Student: Which surface of the target does this binder cover?

Tutor: A patch of helices and adjoining loops on an exonuclease domain-containing protein from Hyphomicrobiales, with both hydrophobic and charged side chains. All structures and binding effects discussed here are computed, not measured.

Student: The target sequence is: MLIRCIDFETTGEPTEEDPQAVCEVGMCDVTVSAGDPVPGARIADFGLPWSRVTKLRREMPHDARAVHHISDDELAAADIETATVFMRLMGESDDVPRPDFFCAHNADYEREFFRGGSIPWICTYKVALRVWPDLEKHSLQFLRYALDLDIEQQIGLPAHRAGPDVYVGAALMARIFEEPGAPDLDTMVRWSKGAALLPKITFGNKFKGQPWSDADDGYLFWIIDKSDLSRDVKANAKHHLKLRGRL

The starting minibinder, 72 residues long, is: GVPPEDLELTDADVTALIRFVFDPDGDAERLRRQFDARYAGYDEAARQVLREAFERELEEAQALRERMAARR

In silico complex, binder last:
Amino acid sequence: MLIRCIDFETTGEPTEEDPQAVCEVGMCDVTVSAGDPVPGARIADFGLPWSRVTKLRREMPHDARAVHHISDDELAAADIETATVFMRLMGESDDVPRPDFFCAHNADYEREFFRGGSIPWICTYKVALRVWPDLEKHSLQFLRYALDLDIEQQIGLPAHRAGPDVYVGAALMARIFEEPGAPDLDTMVRWSKGAALLPKITFGNKFKGQPWSDADDGYLFWIIDKSDLSRDVKANAKHHLKLRGRL
Amino acid sequence: GVPPEDLELTDADVTALIRFVFDPDGDAERLRRQFDARYAGYDEAARQVLREAFERELEEAQALRERMAARR
Repeated sequence: MLIRCIDFETTGEPTEEDPQAVCEVGMCDVTVSAGDPVPGARIADFGLPWSRVTKLRREMPHDARAVHHISDDELAAADIETATVFMRLMGESDDVPRPDFFCAHNADYEREFFRGGSIPWICTYKVALRVWPDLEKHSLQFLRYALDLDIEQQIGLPAHRAGPDVYVGAALMARIFEEPGAPDLDTMVRWSKGAALLPKITFGNKFKGQPWSDADDGYLFWIIDKSDLSRDVKANAKHHLKLRGRL
Repeated sequence: GVPPEDLELTDADVTALIRFVFDPDGDAERLRRQFDARYAGYDEAARQVLREAFERELEEAQALRERMAARR
């Protein structure tokens, strides 16, 4: 089975007023043995990344460039449209096959720009939260070192470019597939569809590092009703209130 | 200001059309409403030029969606 890991660099976070634009696309394929995980039969292999800077019809915002460092010279040299690269990701060019799955770390972000047709998605961030709930963090670069991913270090650099990041993302996907006790791919897709399930409270001062069960109902309602915390955090507060019979 | 023949779709239009091509739940009427809202303050000659460009791109996007659906 073929899992196509992707990573985008963009002009910023999409809003209703400004959906932004993709300016670099990375792709790195993971080939996995048999569809269902069986002890001792789970083998994953991943290749080298492929990436392209794509044509951009706006000025690069300084906040975005501060992250990915894509230069004006790279943008001027871009000779391919984002839509053409997306057709390649779908297997609609003759040089790559159609994947069975798409994969990204924080796949909700990539899906703001590219839904991938009817191909299902695995979010390695959401899956890693369930597979390794005791880790301090689940960001891609943290997991790279915390799991000691088996990669060529120079190919995985610099961070925040689509080629290097997708290569690390592919290594993470392969590592998840081979992890003893990790679920089948269909379960990973199901886990990827909802809000991230947060095992511990990772923000603020009062409950940081503690399970959500330590937070009182008043704190959870404050998160939902009053805070500026992320949609995932608010969804977890709602989840725990529902579990307590308060919603 | 800008001659009608020099008017171009914005990056916002381009991004929305690209997203629509690859979104199985994509809704062409929603895109048209978003287009109408984005350019509601423009004069009618400018809106006509931009609408013609938008409808060409939308037609191409719909053709691509149909081609990809037929291959699956």

What do the binder substitutions R19F and D23L do in the first round?

Tutor: The predicted effect is strongly negative. Binder Arg19, in helix 1, forms a salt bridge with target Glu112, while Asp23 in the following loop rests against target Arg115. The variant cannot be placed reliably, so neither change can be singled out.

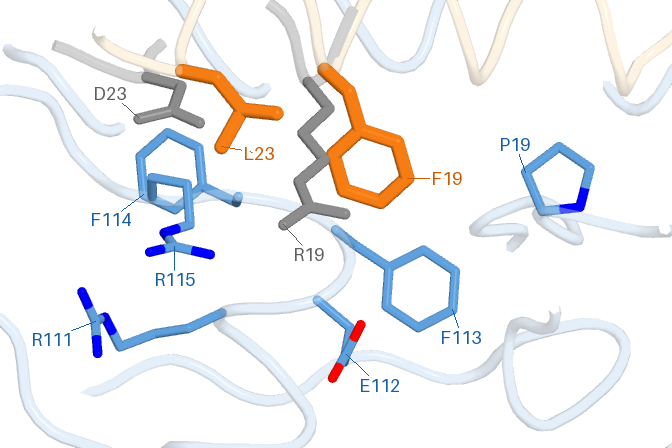
R19F and D23L near target Glu112 and Arg115, with old side chains gray, new ones orange and target residues blue. Dashes in these pictures mark polar contacts in a single prediction; some don't hold up in repeat predictions, and the text doesn't count them.

Student: What about A12K with V14A?

Tutor: They are predicted to be tolerated, without gain. The lysine keeps alanine's contact with target Pro19 and adds a hydrogen bond to the target's Glu17 backbone, while position 14 loses a glancing contact with target Arg57. The start remains the working design.

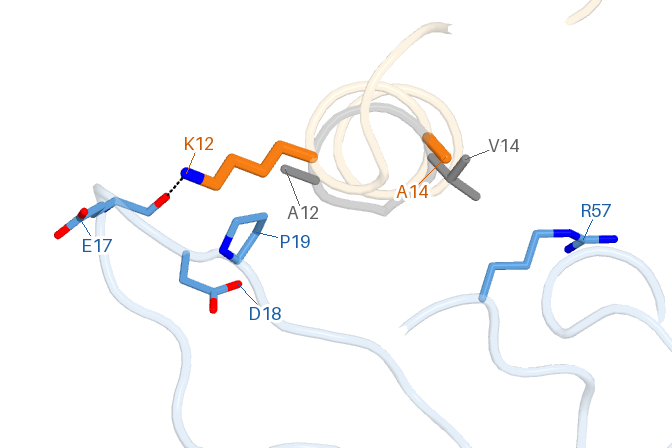
A12K and V14A with target Glu17, Pro19 and Arg57.

Student: And I18W with R71Y?

Tutor: That ranks far worse. Binder Ile18 sits against target Ala83 and Phe86, and binder Arg71 pairs with target Glu92. Added bulk or lost charge could matter, but there is no dependable model of the variant complex.

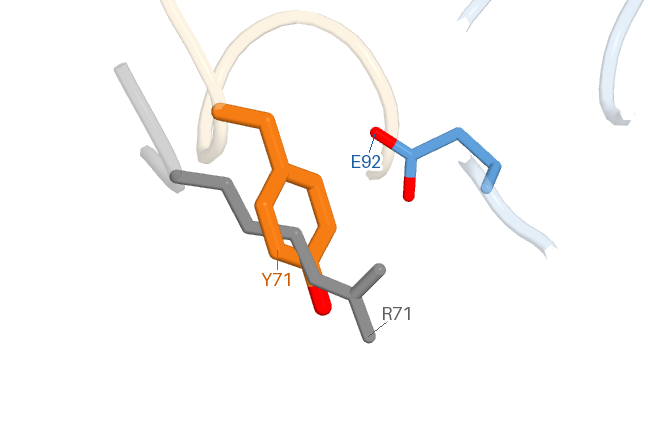
R71Y beside target Glu92.

Student: How do R19Q and M68W fare?

Tutor: Computed binding goes down sharply, and the binder's placement becomes uncertain. Glutamine gives up the salt bridge to target Glu112. Tryptophan may also be too large where binder Met68, in helix 3, meets target Met87, Met90 and Glu92.

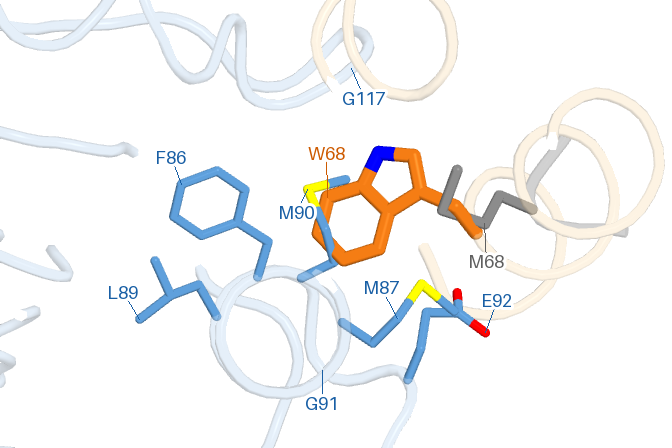
M68W laid onto the earlier pose, near target Met87, Met90 and Glu92.

Student: What happens with F22S and L64Y?

Tutor: They are predicted to be very damaging, leaving no trustworthy pose. Binder Phe22 nestles among target Phe86, Met87, Met90 and Phe114, whereas binder Leu64 only grazes Met87. Small, polar serine probably cannot fill that hydrophobic site, though the tyrosine may contribute.

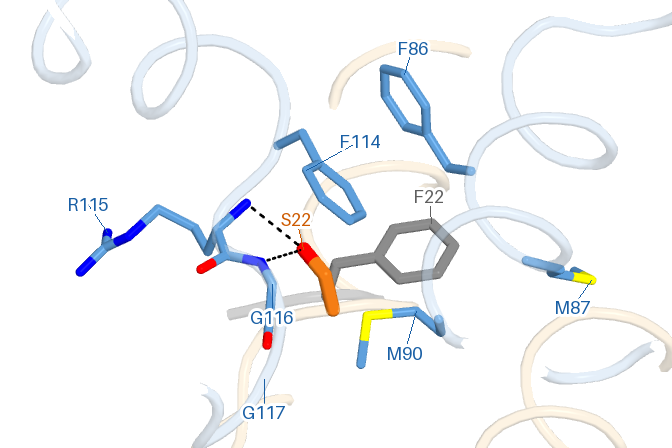
F22S among target Phe86, Met87, Met90 and Phe114.

Student: And R19W alone?

Tutor: It is expected to hurt badly. The charge that pairs with target Glu112 disappears, and a large ring system may not fit there. Without a reliable structure, that remains an inference.

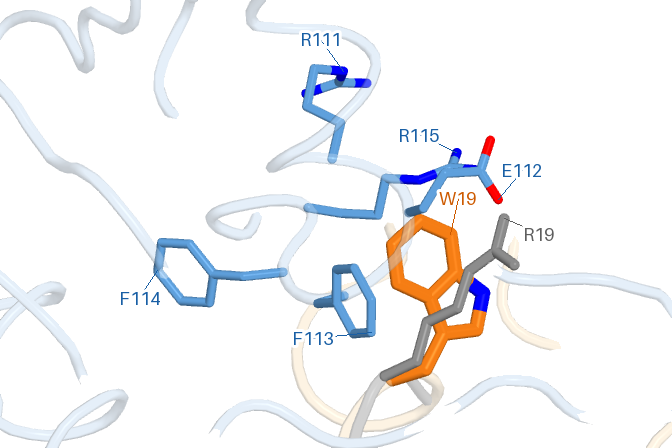
R19W laid onto the earlier pose, near target Glu112, Phe113 and Arg115.

Student: What does F22I do?

Tutor: It ranks far worse, with no convincing bound arrangement. Isoleucine is still hydrophobic, which suggests that the target's phenylalanines and methionines need the reach and flat face of the aromatic ring.

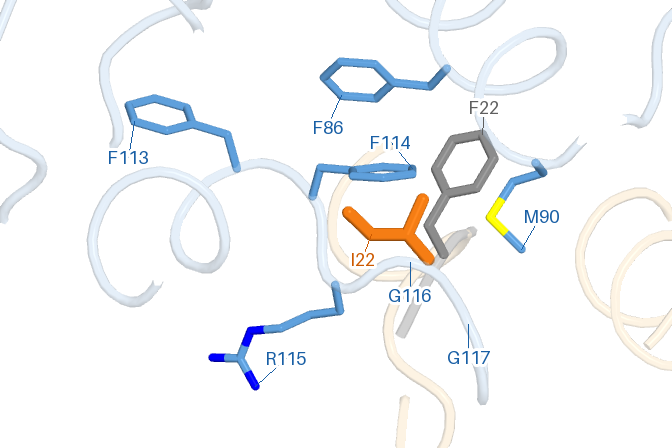
F22I laid onto the earlier pose, near target Phe86, Met90 and Phe114.

Student: What about T10S with M68L?

Tutor: The predicted effect is positive, and both enter the working design. Leucine keeps the contacts with target Met87, Met90 and Glu92, perhaps fitting them with less flexibility than methionine. Binder Arg72 also loses a like-charge approach to target Arg98. Position 10 has no lasting target contact either way, but neither substitution is tested alone.

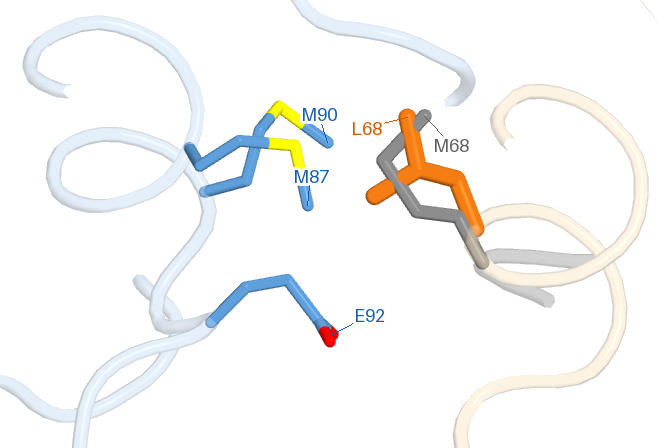
M68L against target Met87, Met90 and Glu92.

Student: How does the round with T15R and D23R go?

Tutor: Computed binding goes down steeply, and no pose is credible. Binder Thr15 touches target Pro19 and hydrogen-bonds to the target's Gln20 backbone, a close fit that long arginine might spoil. Arginine at 23 could also repel target Arg115.

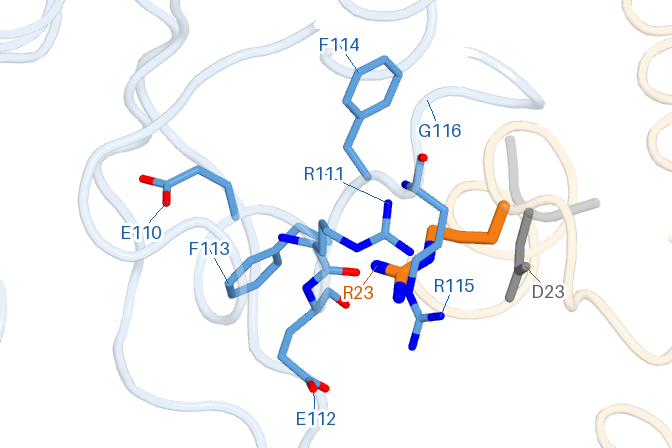
D23R laid onto the earlier pose, near target Arg111 and Arg115.

Student: And R19I?

Tutor: It is predicted to be advantageous and is carried forward. Isoleucine trades the salt bridge with target Glu112 for packing against target Phe113, and removes a positive charge near target Arg115. Binder Asp11 and Val14 also gain packing against target Arg58 and Arg57, respectively. Since the earlier phenylalanine, tryptophan and glutamine variants remove that charge too, compact hydrophobic shape may be what counts, although two of them carry a second substitution.

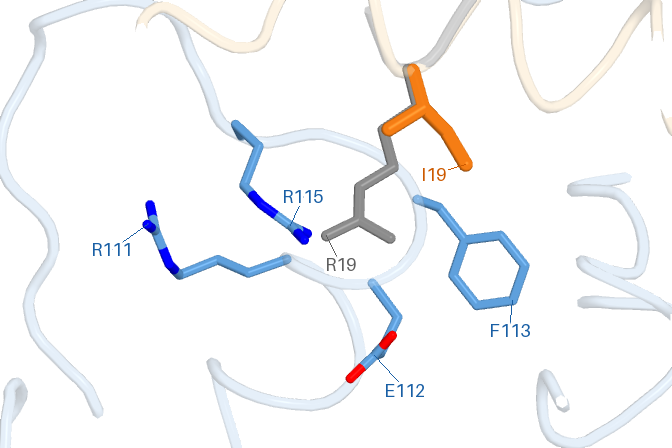
R19I near target Glu112, Phe113 and Arg115.

Student: What do E8A and R71A do?

Tutor: The ranking hardly moves, so the working design stays. Salt bridges from binder Glu8 to target Arg57 and from binder Arg71 to target Glu92 both vanish. They may contribute little, as is common when water competes for charged groups.

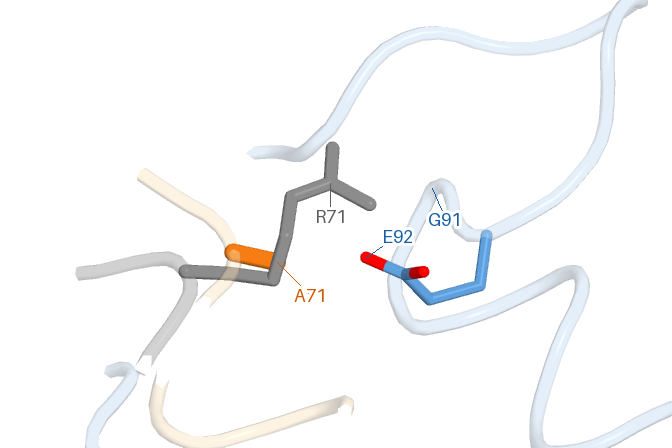
R71A beside target Gly91 and Glu92.

Student: And D11E with I18W?

Tutor: The pair ranks worse. Glutamate keeps target Arg57 but loses Arg58, and tryptophan keeps target Ala83 but loses Phe86. Gains elsewhere, including a salt bridge from binder Arg30 to target Glu16, do not compensate. Both variants with tryptophan at 18 lose ground, hinting at limited room.

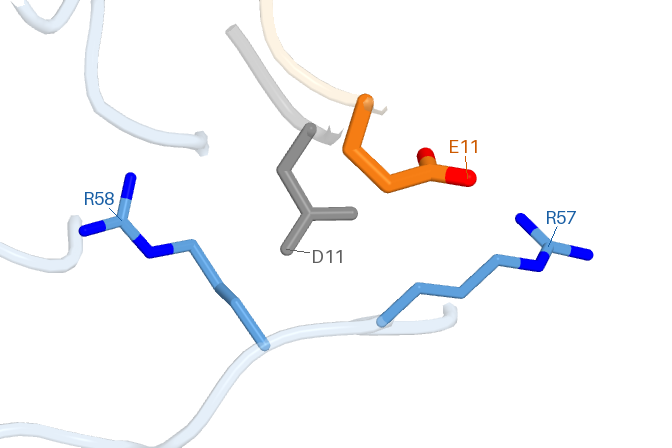
D11E beside target Arg57 and Arg58.

Student: What about P4L with D11Q?

Tutor: Computed binding goes up, and both are kept. Glutamine retains target Arg57 and Arg58, reaches target Ala21 and hydrogen-bonds to the Arg57 backbone. Its amide can donate hydrogen bonds as well as accept them, which may suit this loop. Binder Ile18 also gains target Thr82. Position 4 makes no persistent contact, though its contribution cannot be excluded.

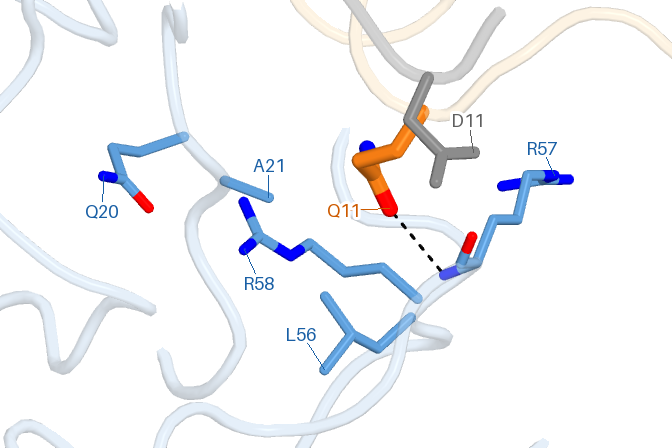
D11Q with target Ala21, Arg57 and Arg58.

Student: How do I18T and R72Q fare?

Tutor: Together they are expected to help, and they join the working design. The smaller threonine loses target Thr82 but still meets Ala83 and Phe86. Binder Arg72 lies near target Arg98 again by this stage; glutamine removes that likely repulsion and hydrogen-bonds to target Ser118. The credit cannot be divided.

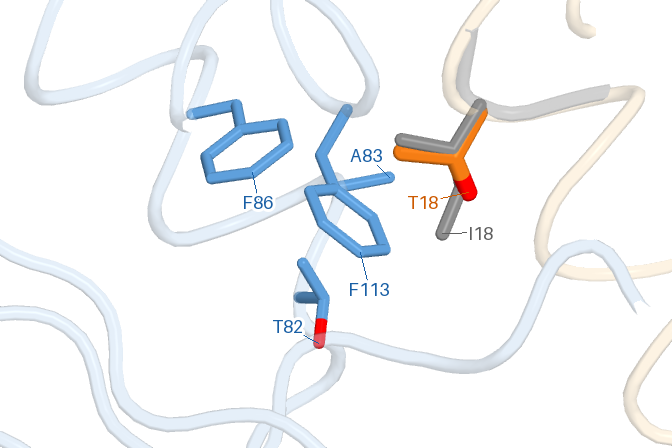
I18T near target Thr82, Ala83 and Phe86.

Student: And L64A?

Tutor: The predicted effect is roughly neutral, and leucine stays. Alanine loses the contact with target Met87, suggesting that this contact is dispensable.

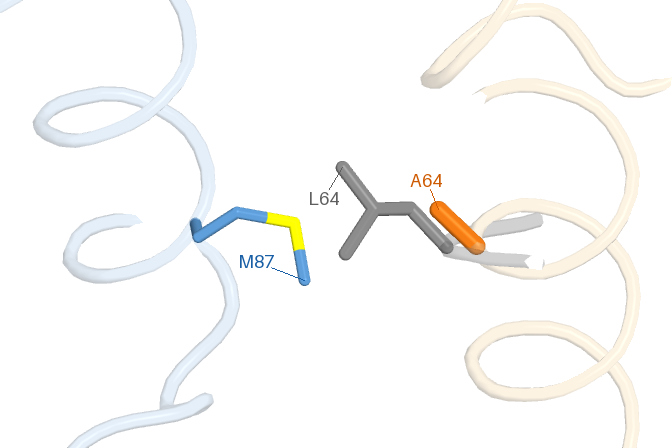
L64A beside target Met87.

Student: What does Q72P do?

Tutor: It ranks about the same and is not adopted. The hydrogen bond to target Ser118 goes, as does a backbone bond between binder Phe22 and target Gly116. Any benefit of R72Q may therefore owe more to removing arginine than to bonding with Ser118.

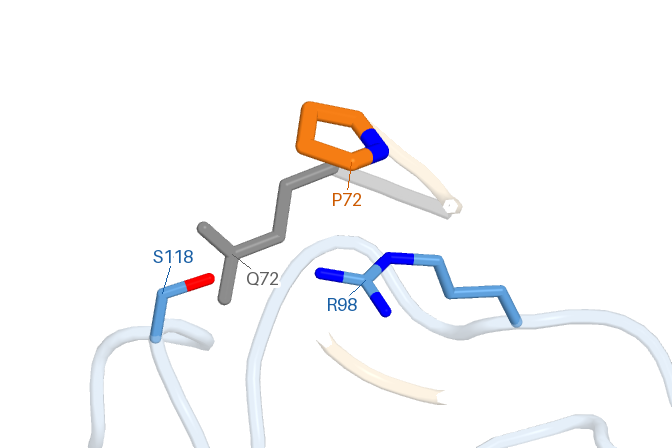
Q72P near target Arg98 and Ser118.

Student: Which design ranks best overall?

Tutor: The one carrying P4L, T10S, D11Q, I18T, R19I, M68L and R72Q. It ranks far better than the start, and its interface is confidently predicted: GVPLEDLELSQADVTALTIFVFDPDGDAERLRRQFDARYAGYDEAARQVLREAFERELEEAQALRERLAARQ

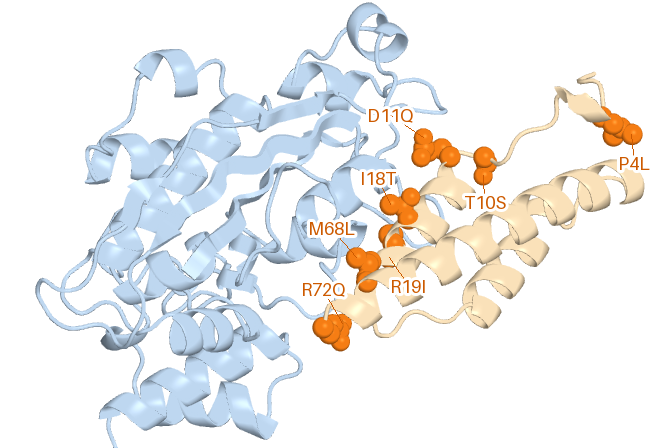
The final complex, target pale blue and binder pale orange, with side chains that differ from the start as orange spheres.

Student: So what does this target want from a binder?

Tutor: The predictions favor a hydrophobic center, with binder Phe22 against target Phe86, Met87, Met90 and Phe114, and its backbone bonded to target Gly116 and Gly117. Around it they favor moderate size: binder Ile19 on target Phe113, binder Leu68 on the two methionines, and binder Thr18 on target Ala83 and Phe86.

Along the target's loops, they favor neutral polar side chains, with binder Gln11 and Thr15 bonding to backbone and an uncharged residue at 72. The preferences at 11, 15, 18, 68 and 72 rest on paired substitutions, so they are less certain. The salt bridges from binder positions 8 and 71, and the packing from 64, appear optional.

The predictions argue against replacing the Phe22 ring with a smaller side chain, against tryptophan at 19 and probably at 18 and 68, and, more tentatively, against positive charge near target Arg98 or Arg115.